Researcher: How does a nanobody grip a site where greasy side chains lie among backbone groups that need hydrogen-bond partners? The target is a bacterial FeS cluster biogenesis domain-containing protein.

Its sequence is: MQPVIQTDIITVSSSAVQAIRELLNERKLEGYALRLFVSGKTCSGYQYGMSLDDAIAESDISFDADGIKVVVDNASIDYLKGAKLDFIDDERGKGFLVDNPNLALSCSCDSGGDGGGCCS

The starting nanobody is: QVQLQESGGGLVQAGGSLRLSCAKSGRTDDLYVIGWFRQAPGKEREFVAAINSLLLLLNYADSVKGRFTILRDKGMNTAYLQMNSLEPEDTAVYYCAAWPRGSFGNPEEAFWGQGTQVTVSS

Modeller: It mostly uses CDR2. Numbering each chain sequentially, without an antibody scheme, binder Leu56 and Leu58 form backbone hydrogen bonds with target Phe96. Binder Leu55 and Leu57 lie against target Met50 and its neighbours, while binder Asn59 hydrogen-bonds to the backbone of target Tyr48. These structures and all the binding effects, however plausible, are computed rather than measured.

Researcher: Take the best design so far as the parent each time. Does the L57F mutant retain less affinity than the starting parent?

Modeller: Yes, it is predicted to retain less. Binder Leu57 nestles against target Tyr48, Gly49, Met50 and Phe96. With phenylalanine there is no reliable pose, so crowding by the larger ring is only a guess.

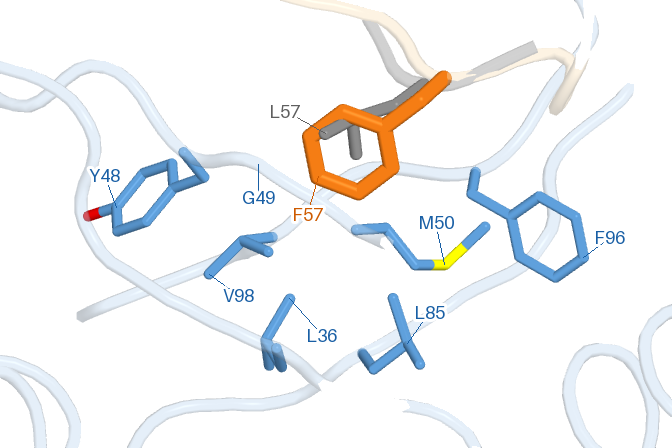
L57F is shown with the old side chain gray, the new one orange and target residues blue, including Tyr48, Met50 and Phe96. The close-ups each come from a single predicted structure, whose polar contacts are dashed; the text goes by what most predictions agree on, which may be fewer bonds.

Researcher: Tell me plainly whether L55F helps or harms binding.

Modeller: It helps predicted binding, and this mutant becomes the parent. Binder Leu55 touches target Leu23, on a helix, and Met50 and Leu52, on a strand. Phenylalanine keeps these and adds target Leu34 and Ser51, suggesting that it fills this mostly hydrophobic patch more fully.

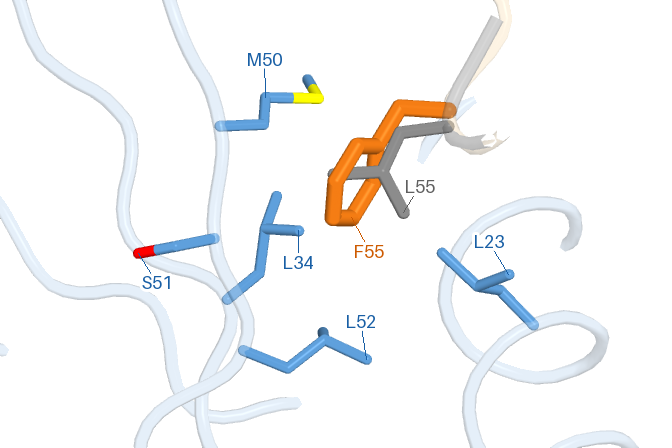
L55F is shown with target Leu23, Leu34, Met50, Ser51 and Leu52.

Researcher: What happens to affinity when L57F is introduced into this new parent?

Modeller: Predicted affinity falls sharply. The ring reaches target Leu36 and Val98 but leaves Gly49. Elsewhere, binder Glu46 gains a hydrogen bond to target Ser44, while binder Phe55 loses target Ser51. Accommodating the ring may shift the binder unfavorably.

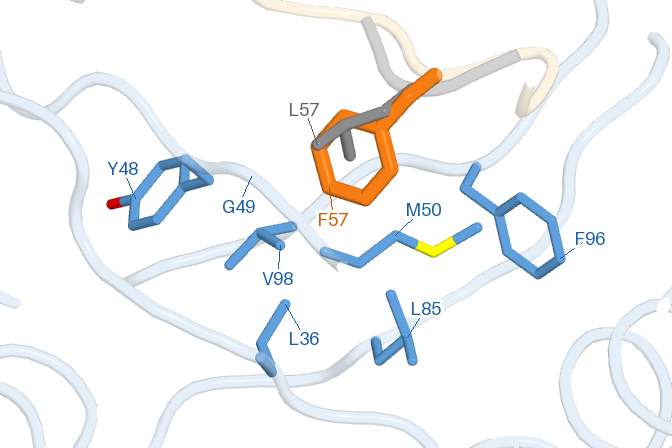
L57F is shown with target Leu36, Tyr48, Gly49, Met50, Phe96 and Val98.

Researcher: Does N59L, in CDR2, leave less affinity than the parent has?

Modeller: Yes, far less is predicted. Binder Asn59 rests against target Gln47 and Tyr48 and hydrogen-bonds to the latter's backbone. Leucine is similar in size, but its side chain cannot make that bond, a likely cause, although the mutant cannot be placed with confidence.

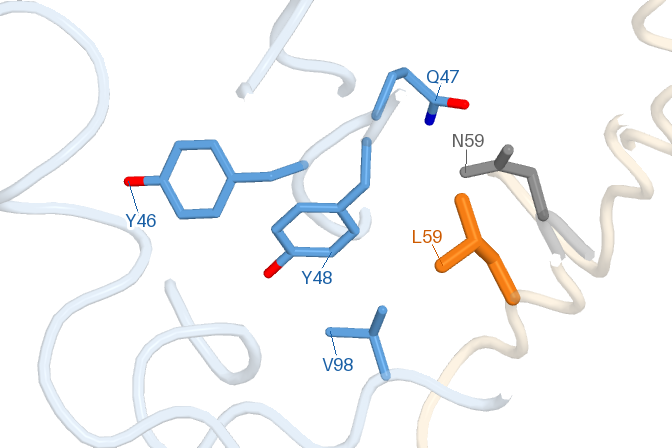
N59L is shown with target Tyr46, Gln47, Tyr48 and Val98.

Researcher: Does F55N help or harm?

Modeller: It harms modelled binding. The asparagine touches target Met50 and bonds to its backbone, but gives up Leu23, Leu34, Ser51 and Leu52. Binder Leu54 also stops leaning on target Arg27. The new hydrogen bond apparently cannot repay the lost hydrophobic burial.

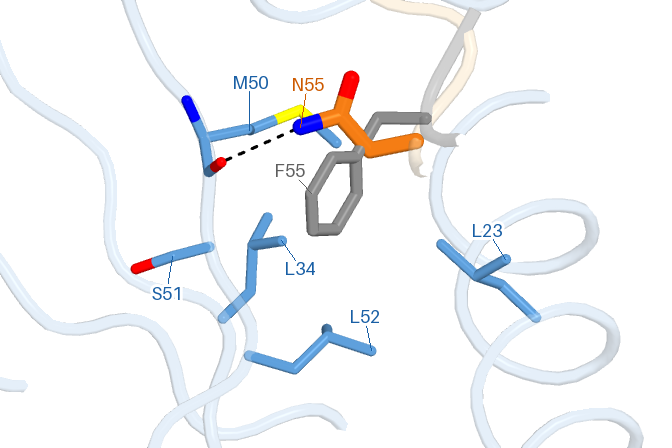
F55N is shown with target Leu23, Leu34, Met50, Ser51 and Leu52.

Researcher: What does L57M do to affinity?

Modeller: Computed affinity drops steeply. Methionine keeps target Tyr48, Met50 and Phe96, and trades Gly49 for Val98. That modest change hardly explains so large a loss, though leucine's branched shape may fit better than a long, flexible chain.

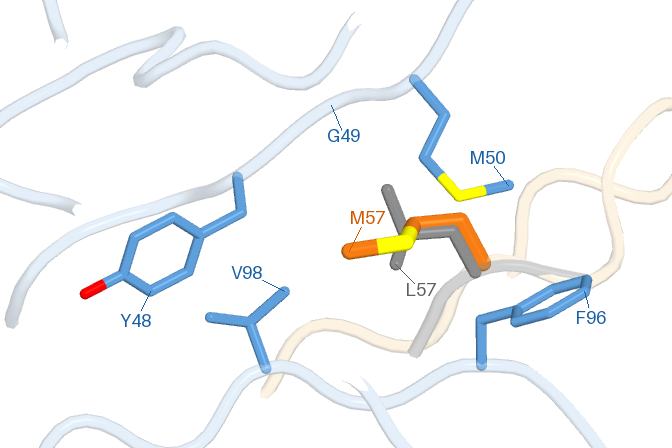
L57M is shown with target Tyr48, Gly49, Met50, Phe96 and Val98.

Researcher: Does the N59I mutant hold less affinity than the parent?

Modeller: Yes, much less is expected, and no dependable pose emerges. Isoleucine has no amide to offer the backbone of target Tyr48, and its branching close to the main chain may also sit awkwardly beside target Gln47.

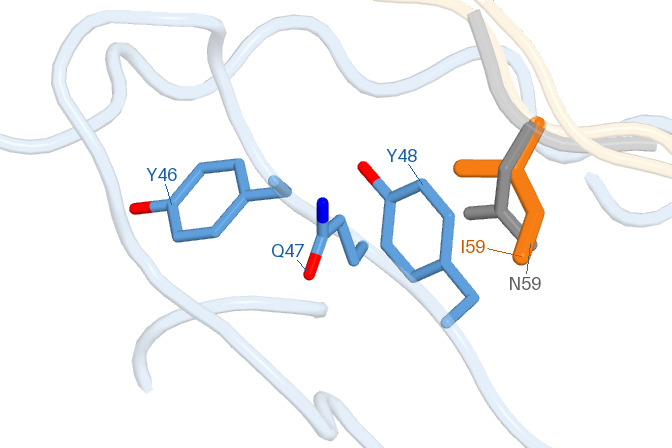
N59I is laid onto the earlier design's pose, beside target Tyr46, Gln47 and Tyr48.

Researcher: Plainly, does F55M help or harm?

Modeller: Neither, really: predicted binding is about the same, and the parent keeps Phe55. Methionine holds target Met50, Ser51 and Leu52 but misses Leu23 and Leu34, and binder Leu54 no longer rests on target Arg27. Covering the strand with a sizeable hydrophobic side chain may therefore be enough.

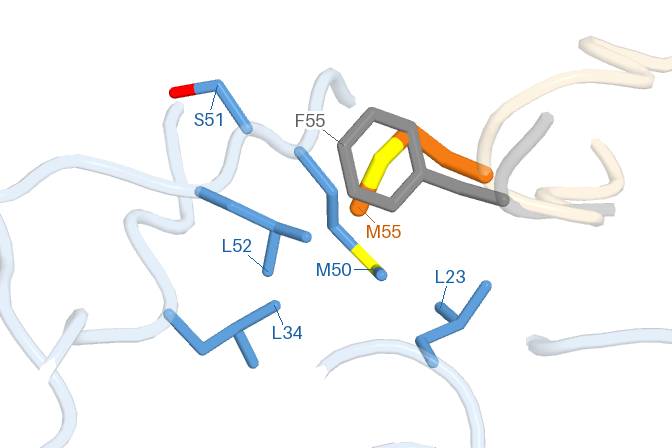
F55M is shown with target Leu23, Leu34, Met50, Ser51 and Leu52.

Researcher: What happens to affinity when G105P goes into CDR3?

Modeller: Predicted affinity rises, and the parent now carries L55F/G105P. Binder Gly105 has no lasting contact with the target, whereas proline lies against target Ser39, Gly40 and Gln47. Its ring supplies packing surface and restricts the loop's backbone, and either effect could contribute.

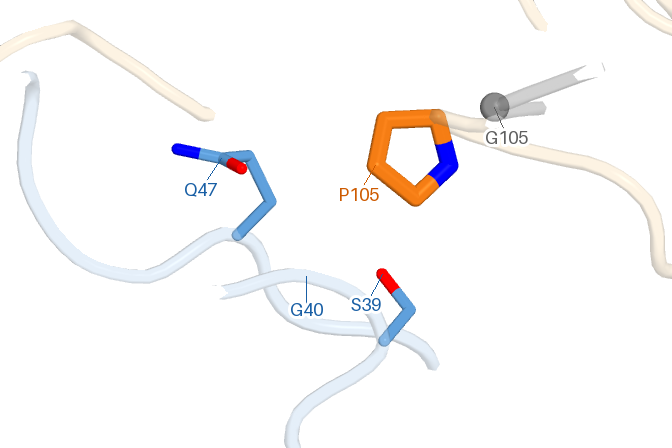
G105P is shown with target Ser39, Gly40 and Gln47.

Researcher: With that proline in place, does the L57F mutant retain less affinity than its parent?

Modeller: Yes, far less, by prediction. The ring keeps all of leucine's partners and adds target Val98, but binder Leu56 loses target Phe87. The extra bulk may disturb neighbouring packing, and touching more residues need not mean fitting better.

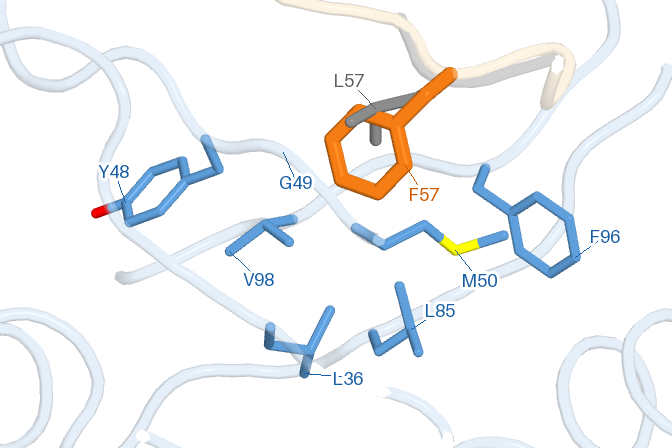
L57F is shown with target Tyr48, Gly49, Met50, Phe96 and Val98.

Researcher: Tell me whether L54E, in CDR2, helps or harms.

Modeller: Neither, as modelled, so the parent keeps Leu54. The leucine lies along target Arg27 and hydrogen-bonds to it through its own backbone. Glutamate preserves that bond and replaces the packing with a salt bridge. Since pairing charges means shedding some water, the exchange may simply come out even.

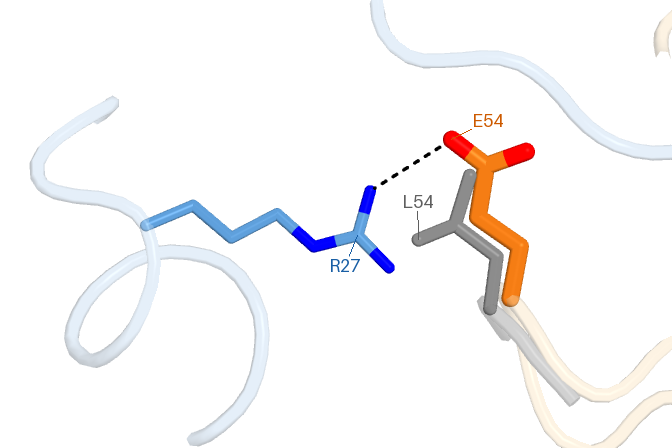
L54E is shown with target Arg27.

Researcher: How does affinity respond to N59L in the present parent?

Modeller: It falls a long way in the prediction, again without a trustworthy pose. The added CDR3 packing seems unable to make up for removing the amide that bonds to the backbone of target Tyr48.

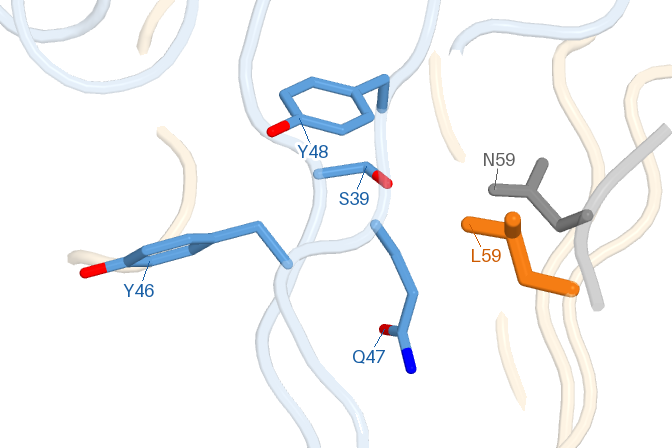
N59L is shown with target Ser39, Tyr46, Gln47 and Tyr48.

Researcher: Does the L54G mutant keep less affinity than the parent?

Modeller: Yes, it is expected to keep less. The backbone bond to target Arg27 survives, but the packing against it goes, as does binder Leu56's contact with target Phe87. Unlike glutamate, glycine offers nothing in exchange, and it may loosen the loop too.

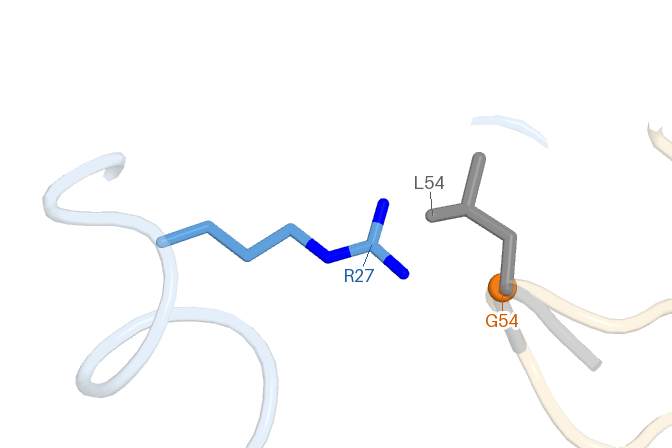
L54G is shown with target Arg27.

Researcher: Is N59H a help or a harm to binding?

Modeller: It does great harm to predicted binding. Histidine hydrogen-bonds to target Gln47 instead of the Tyr48 backbone, and asparagine's packing is lost. Binder Leu58 gains target Leu97, but binder Phe47, Leu56 and Leu57 lose target Ser44, Phe87 and Tyr48, respectively. A bulkier polar group bonding to a different partner appears to unsettle the wider interface.

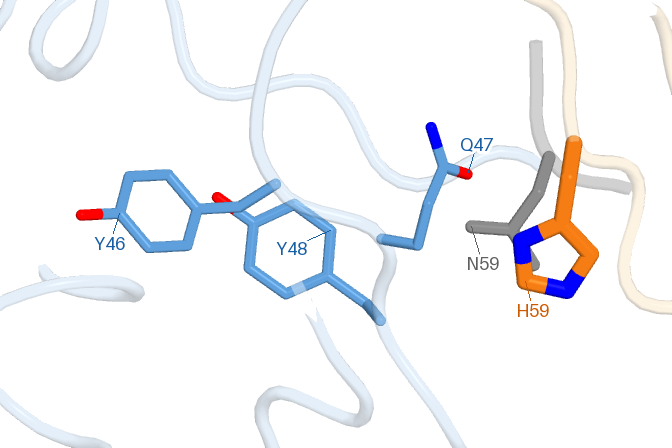
N59H is shown with target Tyr46, Gln47 and Tyr48.

Researcher: What happens to affinity with L57P?

Modeller: Computed affinity falls heavily, and the binder's placement becomes uncertain. Proline lacks leucine's reach toward target Tyr48 and Met50. It could also kink the stretch between binder Leu56 and Leu58, whose backbones pair with target Phe96.

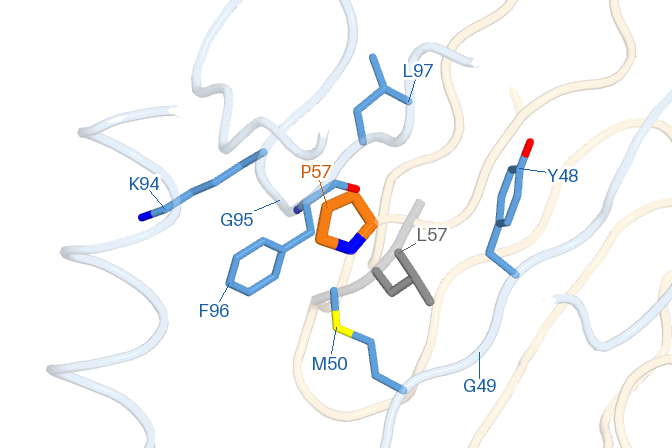
L57P is laid onto the earlier design's pose, near target Tyr48, Gly49, Met50, Gly95 and Phe96.

Researcher: Does the N59D mutant retain less affinity than the parent?

Modeller: Yes, it is predicted to retain far less, with no convincing pose to inspect. Aspartate has nearly asparagine's shape, but it is charged and its side chain cannot donate a hydrogen bond. That suggests the backbone of target Tyr48 needs a precisely placed donor, which also fits the leucine, isoleucine and histidine results.

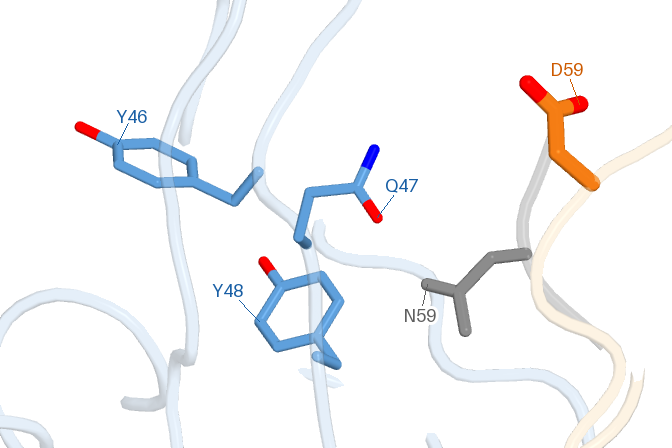
N59D is shown with target Tyr46, Gln47 and Tyr48.

Researcher: Tell me plainly whether L57I helps or harms.

Modeller: It harms modelled binding severely. Isoleucine is about as greasy as leucine but branches nearer the backbone, which may spoil the fit against target Tyr48, Gly49, Met50 and Phe96. The pose is too uncertain for contacts to confirm that.

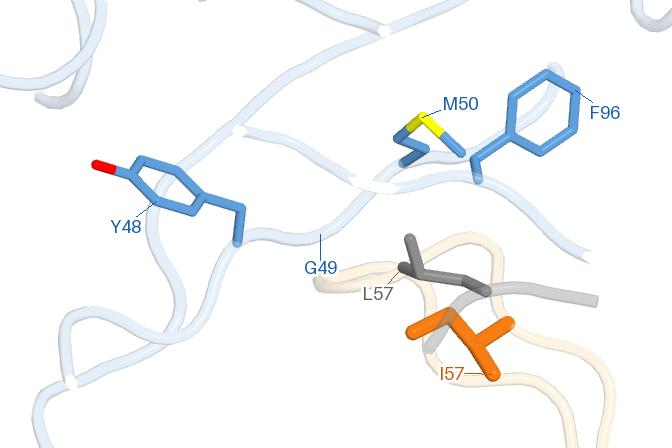
L57I is shown with target Tyr48, Gly49, Met50 and Phe96.

Researcher: Which design comes out best overall?

Modeller: The L55F/G105P mutant. It is predicted to bind far better than the start, with moderate confidence in its modelled interface.

Its sequence is: QVQLQESGGGLVQAGGSLRLSCAKSGRTDDLYVIGWFRQAPGKEREFVAAINSLFLLLNYADSVKGRFTILRDKGMNTAYLQMNSLEPEDTAVYYCAAWPRGSFPNPEEAFWGQGTQVTVSS

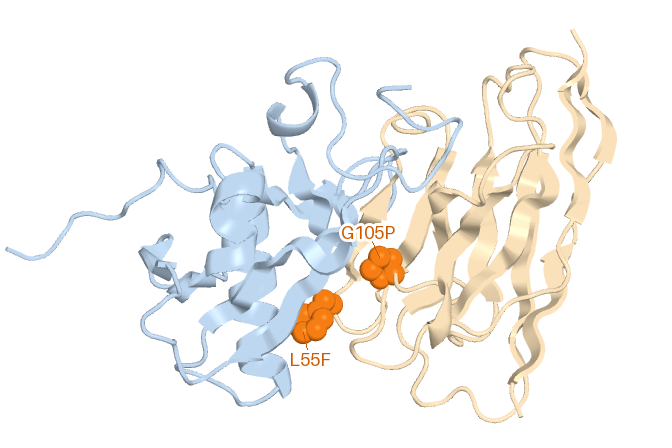
The whole final complex is shown with the target pale blue, the binder pale orange and the side chains changed by L55F/G105P as orange spheres.

Researcher: So what does this target want from a binder?

Modeller: The predictions favor an interface carried by CDR2, with the backbones of binder Leu56 and Leu58 paired to target Phe96. They favor leucine at binder position 57, against target Tyr48, Gly49, Met50 and Phe96, and asparagine at 59, bonded to the target's Tyr48 backbone. Binder position 55 suits a large hydrophobic side chain, phenylalanine or methionine, over target Met50 to Leu52. Binder position 54 can meet target Arg27 with leucine or glutamate, and proline is preferred to glycine at binder position 105, beside target Ser39, Gly40 and Gln47. Binder Phe47, Tyr60, Asp62, Thr69 and Phe104 add surrounding contacts, though no mutation tests their worth.

The predictions disfavor glycine at binder position 54, asparagine at 55, and every replacement tried at 57 and 59. At those two positions, even near matches such as isoleucine for leucine or aspartate for asparagine are expected to cost a great deal of affinity.